Stepwise editing of a minibinder against a Promicromonospora polyketide cyclase family protein

The target was a polyketide cyclase/dehydrase/lipid transport protein from Promicromonospora, possibly a single domain of it. The site comprised its N-terminal strand, the adjoining sheet face and a nearby helix. All structures were computed, and binding effects were judged from those models rather than measured.

Target sequence: MAHAYRTAARVDAPADVVWRLLSDVEGMPGWTRSMTRVSIVDGDGLAVGTRVEIEQPGLPRATWEVDGLTDGRSFSWSSSSPGVRTGAAHLVTPQPGAGSDGGEACDVTLVVAQSGMLAGLTNLALGPRVRELVDTELAGLVAAAERAAGRRTAPPEA

Starting binder, 65 residues: MERYTPYKNENGDRVIEYVSPDKRFKVIEDPNKPPGDFYVEDDDGDFAAIIRALAYEDEYFKELA

The predicted pose of the binder on its target:
Amino acid sequence: MAHAYRTAARVDAPADVVWRLLSDVEGMPGWTRSMTRVSIVDGDGLAVGTRVEIEQPGLPRATWEVDGLTDGRSFSWSSSSPGVRTGAAHLVTPQPGAGSDGGEACDVTLVVAQSGMLAGLTNLALGPRVRELVDTELAGLVAAAERAAGRRTAPPEA
Amino acid sequence: MERYTPYKNENGDRVIEYVSPDKRFKVIEDPNKPPGDFYVEDDDGDFAAIIRALAYEDEYFKELA
């Protein structure tokens, strides 16, 4: 039985700012705590077939392969281990006129899924951690993109 | 030819049914988990199709927010 988690947020930044952060995969640890190291081990930049080694807190180190790419809009990658396949996708949707300054904002959607014979057990054991890491990635991306776009990222004091 | 059909089931859970010439499965909102968690019925291991269903049907899932 397969399991999936989907989360989304409005980002007060142009889509190309968000895409630049996402497409520089080796730079991800600089803006999210959900990944401690990302290293391309085969391939040249973000492209289908590029293989990337990823270290995440509380999860085994894994090699991911980019298996989908729509430049400026989305990419996906997947990793296999015995009995479980894990994949994730990043989607960026421009929202013209939705920015705080009247310019462009965007929506970001993150999806992670696990399938295979052991996916049910893996979801029971690691599902909350995976959800936490995906939420952490999205929050870090929002903060970094809004900072790069010159938009206010700090919440007002209560 | 792939088809994605969003609907709500008898319990009000959101569903995306995926159908292609050689595959079909359903991605179903899990009522016993926090928002954003799904399980998959009839999965045959086409992982990329599951991801596409959740990512490409973004407007259907904006109602989750």

In the starting model, binder Gly36, Phe38 and Val40 formed backbone hydrogen bonds with target Arg6, Ala4 and Ala2, respectively. The binder's helix laid Phe47, Ile51 and Leu54 against the sheet. Each step edited the parent, meaning the best design up to that point.

Step 1. The variant with p.Tyr39Leu, p.Ile50Val and p.Phe61Ala was predicted to be a worse binder than the parent. Tyr39 had rested on target Met1 and Phe61 on Arg6, while Ile50 grazed Ala2 and Ala113. All three side chains shrank, but no reliable complex emerged, so the cause could not be located.

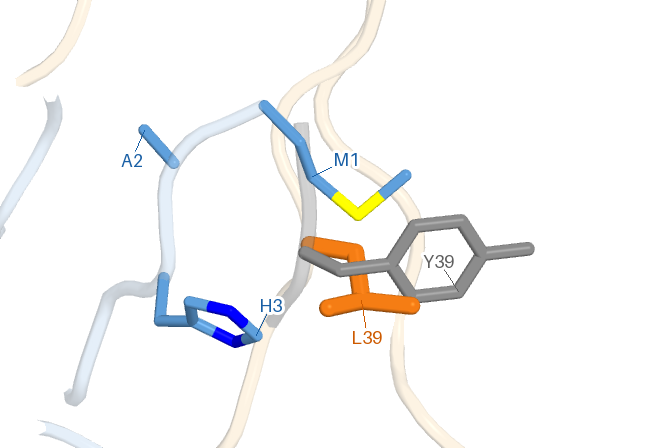
The p.Tyr39Leu edit beside target Met1, Ala2 and His3, with the old side chain gray, the new one orange and target residues blue. The close-ups each come from a single predicted structure, whose polar contacts are dashed; the text counts only contacts that most of the models share.

Step 2. With p.Tyr39Asp and p.Leu54Val present, the binder's hold was predicted to tighten greatly. Asp39 exchanged packing on target Met1 for a hydrogen bond to His3. Val54 kept its backbone hydrogen bond to target Arg6 and its contact with Val111, and now also packed against Arg6. The shorter side chain may have let the helix sit closer, although neither edit was tested alone. Both were carried forward.

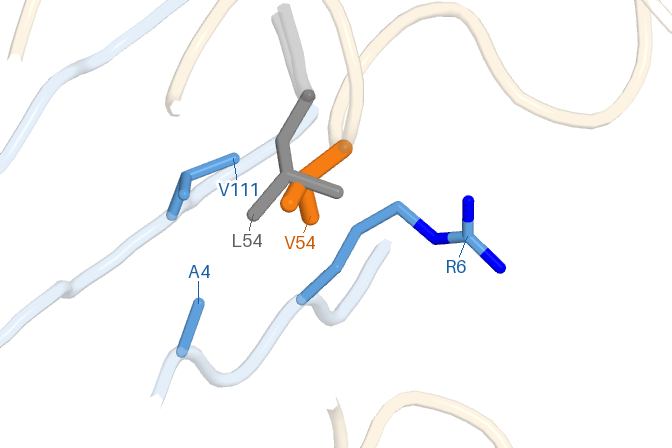
The p.Leu54Val edit with target Ala4, Arg6 and Val111.

Step 3. In silico, the affinity of the p.Val40Gln, p.Phe47Gln and p.Val54Ile variant declined relative to the parent. Gln40 added hydrogen bonds to the target backbone, and Ile54 kept valine's contacts. Phe47 had covered target Arg85 to Gly87 and Ala113 to Ser115, whereas Gln47 packed only on Arg85 and hydrogen-bonded to Arg85, Ala113 and Ser115. The new polar bonds perhaps failed to repay the lost nonpolar cover.

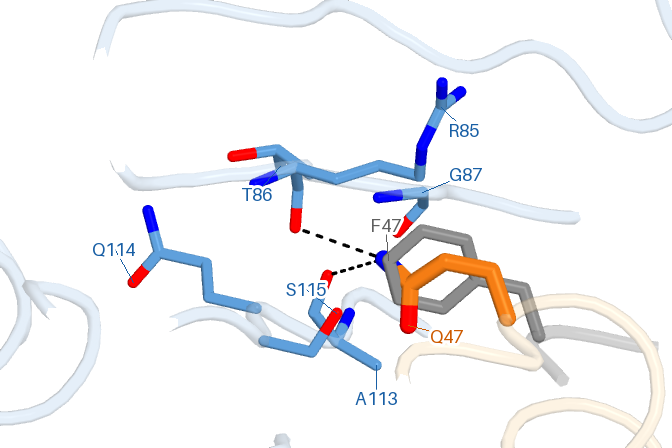
The p.Phe47Gln edit with target Arg85 to Gly87 and Ala113 to Ser115.

Step 4. The predicted affinity conferred by p.Gly36Arg, p.Asp37Glu and p.Ala55Val trailed the parent's by a wide margin. Arg36 reached target Tyr5, Thr7 and Asp135, Glu37 kept the salt bridge to Arg131 and added packing on Tyr5, and Val55 only brushed Leu91. However, the binder shifted, losing Val40's packing and Val54's hydrogen bond to target Arg6. The local gains apparently came at the expense of the overall fit.

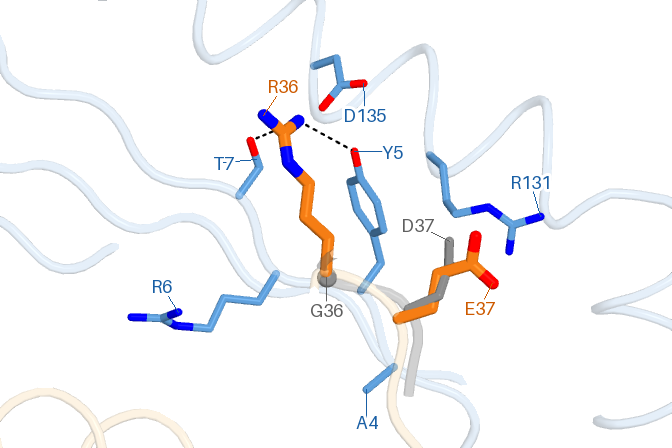
The p.Gly36Arg and p.Asp37Glu edits with target Tyr5, Arg6, Thr7, Arg131 and Asp135.

Step 5. The p.Phe47Leu and p.Ala48Leu variant was modelled as about as good a binder as the parent, which was retained. Leu47 covered most of phenylalanine's patch, though not target Gly87 or Ser115, and binder Ile51 picked up Gly87 and Ala113. Leu48 grazed target Ser76, where alanine had made no stable contact. An aromatic ring at 47 thus seemed dispensable.

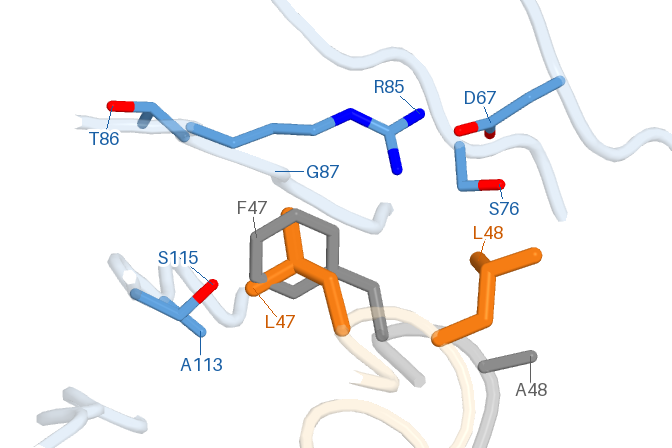
The p.Phe47Leu and p.Ala48Leu edits with target Ser76, Arg85 to Gly87, Ala113 and Ser115.

Step 6. With p.Asp37Glu alone, the hold was predicted to tighten. Glutamate preserved the salt bridge and packing with target Arg131, and its extra methylene probably supplied the reach to lie against Tyr5. Binder Val54 also gained contact with target Ala4, and binder Asp58 formed a salt bridge with Arg6. This variant became the parent, and the result suggested that the loss in step 4 arose from the accompanying edits.

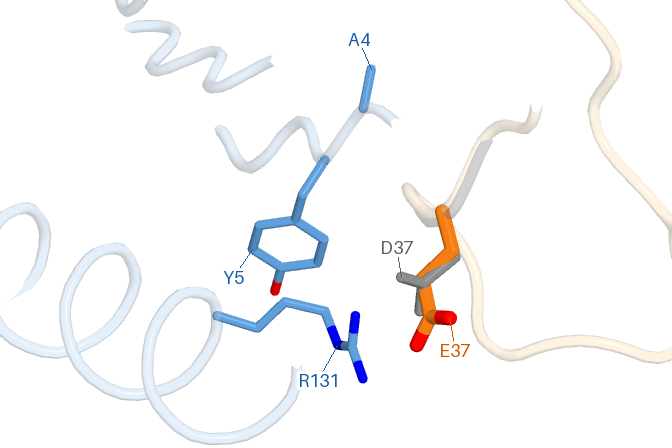
The p.Asp37Glu edit with target Ala4, Tyr5 and Arg131.

Step 7. In silico, the affinity of the p.Glu41Arg and p.Phe47His variant fell far below the parent's. Glu41 had only skimmed target Met1, while Phe47 had lain across the sheet. The charge reversal or the more polar ring could have been responsible, but the modelled complex was too uncertain to tell.

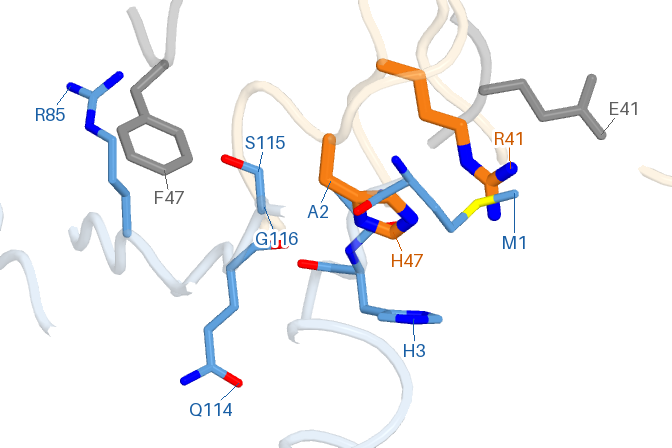
The p.Phe47His and p.Glu41Arg edits overlaid on the parent's pose, with target Met1 to His3, Arg85, Gln114 and Ser115.

Step 8. The computed affinity conferred by p.Phe38Met and p.Phe47Ile trailed that of the parent. Met38 kept the backbone hydrogen bond to target Ala4 but no longer packed against it, and Ile47 retained all of phenylalanine's patch except Ser115. A flat ring may cover the small Ala4 better than a flexible chain does, although the two edits were not separated.

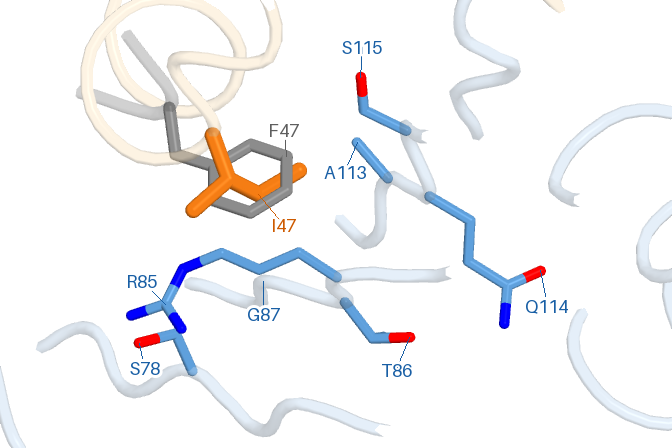
The p.Phe47Ile edit with target Arg85 to Gly87 and Ala113 to Ser115.

Step 9. The p.Glu37Tyr variant was predicted to be a far worse binder than the parent. Tyrosine still packed on target Tyr5 and Arg131, but a neutral hydrogen bond replaced the salt bridge to Arg131. Because this edit stood alone, it pointed to negative charge as the main requirement here.

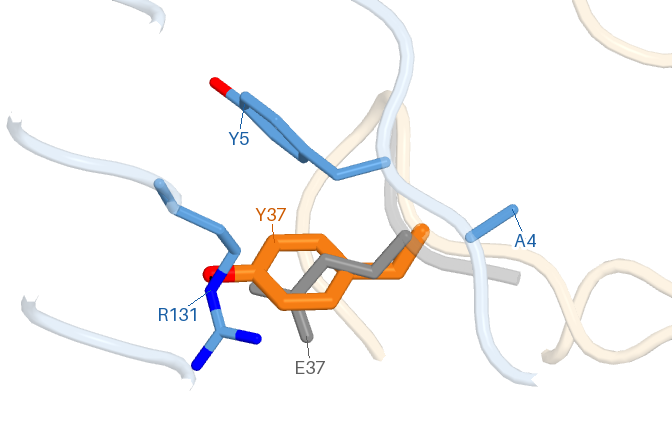
The p.Glu37Tyr edit with target Ala4, Tyr5 and Arg131.

Step 10. With p.Glu37Asp, p.Val54Glu and p.Glu57Ala present, the hold was expected to loosen sharply. Asp37 gave up target Tyr5, and Ala57 lost glutamate's salt bridge to Arg6. Glu54 formed its own bridge to Arg6 but lost valine's backbone hydrogen bond and its packing on Ala4 and Val111. Placing a carboxylate beside that nonpolar surface plausibly added to the cost of reversing step 6.

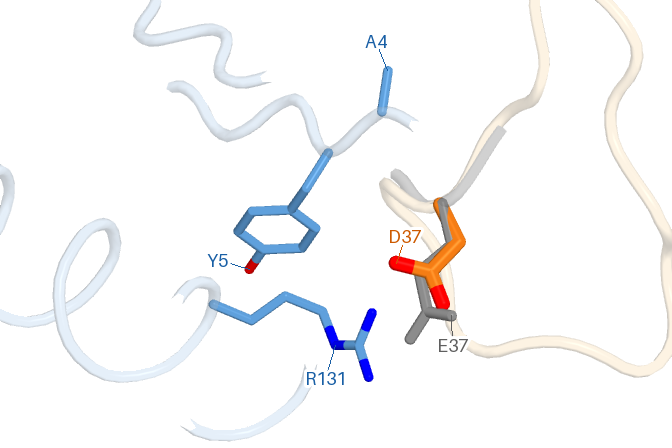
The p.Glu37Asp edit with target Ala4, Tyr5 and Arg131.

Step 11. In silico, the affinity of the p.Asp42Ala variant declined steeply. Neither residue at this loop position made lasting contact with the target, yet the binder shifted: Val40 and Asp43 came off target Ala2, and Val54 off Ala4. Asp42 may have shaped the loop between strand and helix, but its contacts offered no direct explanation.

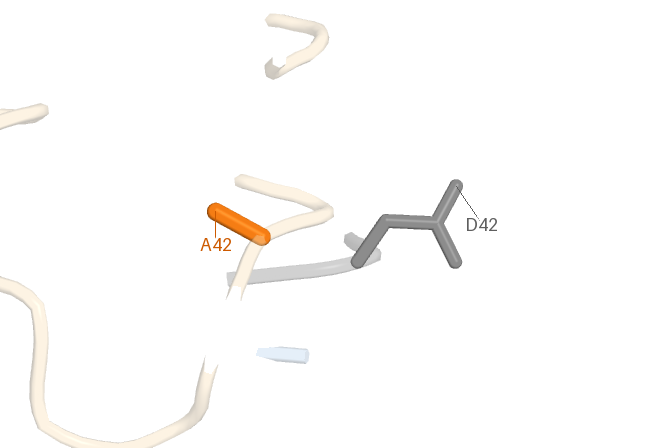
The p.Asp42Ala edit with the parent laid onto the variant's pose and no target residue close enough to be drawn.

Step 12. The predicted affinity conferred by p.Glu41Arg, p.Ile50Met and p.Ile51Leu fell short of the parent's. Arg41 made no persistent contact, while Met50 packed on target Ala2 and Ala113, more than isoleucine had managed. Leu51 kept target Val111 and exchanged Ala89 for Gly87, and binder Asp43 lost Ala2. These mixed changes singled out no one edit.

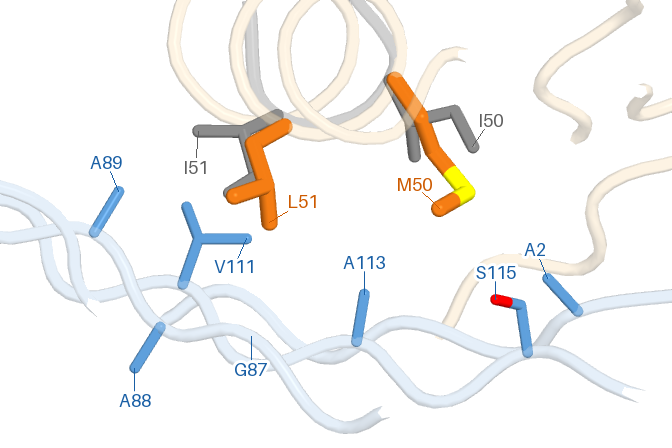
The p.Ile51Leu and p.Ile50Met edits with target Ala2, Gly87, Ala89, Val111 and Ala113.

Step 13. The p.Ala48Leu variant was modelled as a far worse binder than the parent. Ala48 had no regular target partner, and the variant gave no dependable complex, so contacts did not explain the loss. The same leucine had been tolerated beside Leu47 in step 5, suggesting that its effect depended on the surrounding sequence.

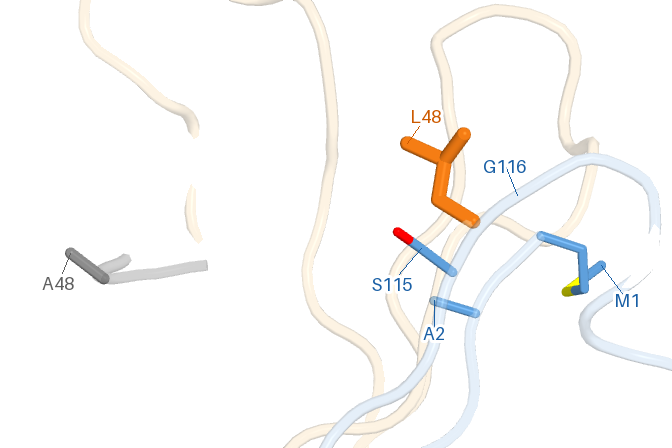
The p.Ala48Leu edit overlaid on the parent's pose, with target Met1, Ala2, Ser115 and Gly116.

Step 14. With p.Gly36Phe, p.Val40Trp and p.Ala55Gln present, the hold was predicted to loosen greatly. Gly36 and Val40 had paired with the target's strand at Arg6 and Ala2, and Ala55 had rested on Leu91. All three replacements were bulkier and may have crowded the interface, although no trustworthy pose was available to show this.

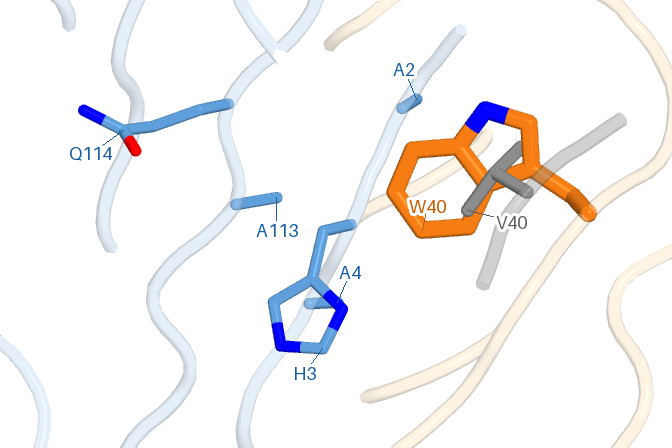
The p.Val40Trp edit with target Ala2 to Ala4, Ala113 and Gln114.

Step 15. In silico, the affinity of the p.Ile51Leu variant declined relative to the parent. Isoleucine had packed on target Ala89 and Val111, whereas leucine merely grazed Ala89. Binder Glu37 also lost target Tyr5, and binder Val40 and Asp43 lost Ala2. As the two residues are isomers, the position of the branch probably influenced how the helix sat on the sheet.

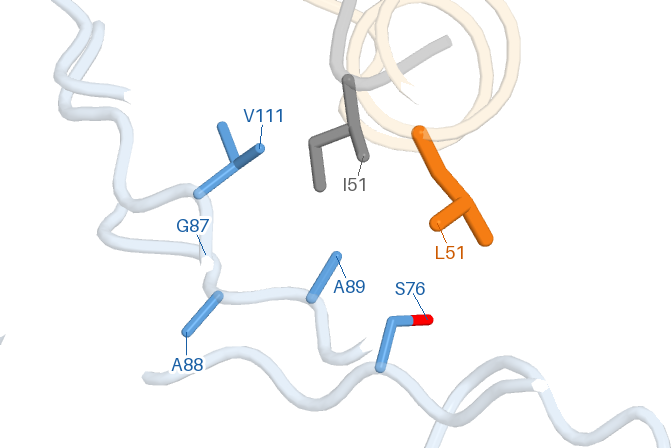
The p.Ile51Leu edit with target Gly87 to Ala89 and Val111.

Step 16. The predicted affinity conferred by p.Phe38Tyr, p.Phe47Leu and p.Glu57Arg exceeded that of the parent. Tyr38 kept the hydrogen bond and packing with target Ala4 but left Arg6, while Leu47 covered Arg85 to Gly87 and Ala113. Arg57 replaced a salt bridge to target Arg6 with packing against it, despite their like charges. Binder Ala55 gained a backbone hydrogen bond to Arg6 and Ile51 reached Ala113, although Asp39 lost its bond to His3. Better seating of the helix may have outweighed the repulsion. No edit could be credited individually, and all three were carried forward.

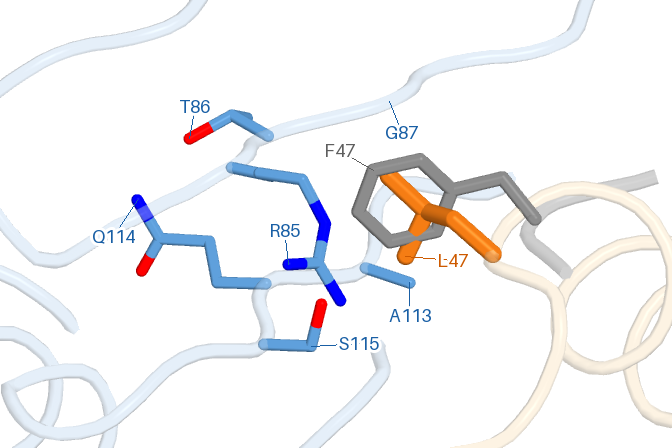
The p.Phe47Leu edit with target Arg85 to Gly87 and Ala113 to Ser115.

Step 17. The p.Glu29Arg, p.Asp43Glu and p.Ile51Leu variant was predicted to be a far worse binder than the parent. Position 29 stayed clear of the target. Glu43 lost aspartate's hydrogen bond to the target Met1 backbone and its packing on Ala2. Leu51 spread over target Gly87 to Ala89 and Val111 to Ala113, but binder Tyr38 stopped packing on Ala4 and Ala55 on Leu91. Broader contact at one position apparently did not offset the losses elsewhere.

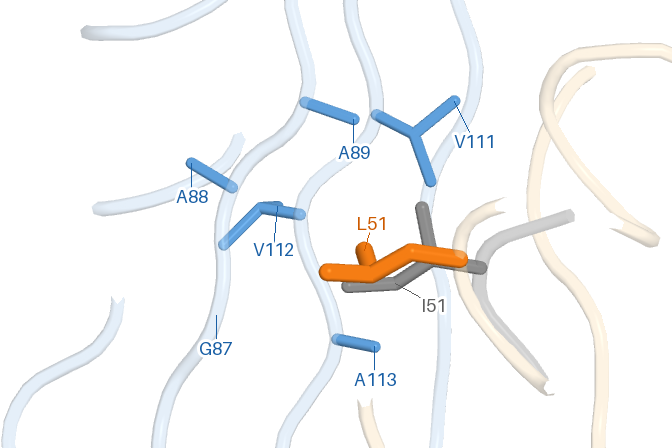
The p.Ile51Leu edit with target Gly87 to Ala89 and Val111 to Ala113.

The best design overall came from step 16 and carried p.Asp37Glu, p.Phe38Tyr, p.Tyr39Asp, p.Phe47Leu, p.Leu54Val and p.Glu57Arg. Its interface was modelled with confidence, and it was predicted to bind far better than the starting design.

Final binder: MERYTPYKNENGDRVIEYVSPDKRFKVIEDPNKPPGEYDVEDDDGDLAAIIRAVAYRDEYFKELA

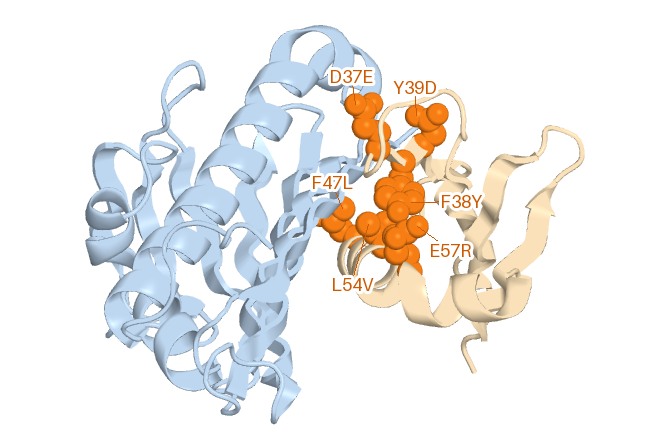
The final complex, with the target pale blue, the binder pale orange and side chains that differ from the start shown as orange spheres.

The predictions favored a binder that paired with the target's N-terminal strand through Gly36, an aromatic residue at 38 and Val40, with Asp43 meeting target Met1 and Ala2. The clearest side-chain preference was glutamate at 37, which offered both charge for target Arg131 and reach to Tyr5. On the helix, they favored nonpolar cover for the sheet: leucine or phenylalanine at 47, isoleucine at 51 against target Val111, and valine at 54 against Ala4, Arg6 and Val111. Target Arg6 was held by backbone hydrogen bonds and a salt bridge from binder Asp58, and it tolerated a neighboring Arg57.

Single edits argued against tyrosine at 37, leucine at 51, alanine at 42 and, beside Phe47, leucine at 48. On the weaker evidence of combined edits, the predictions also disfavored polar residues at 47 and 54, greater bulk at 36, 40 and 55, and arginine at 41.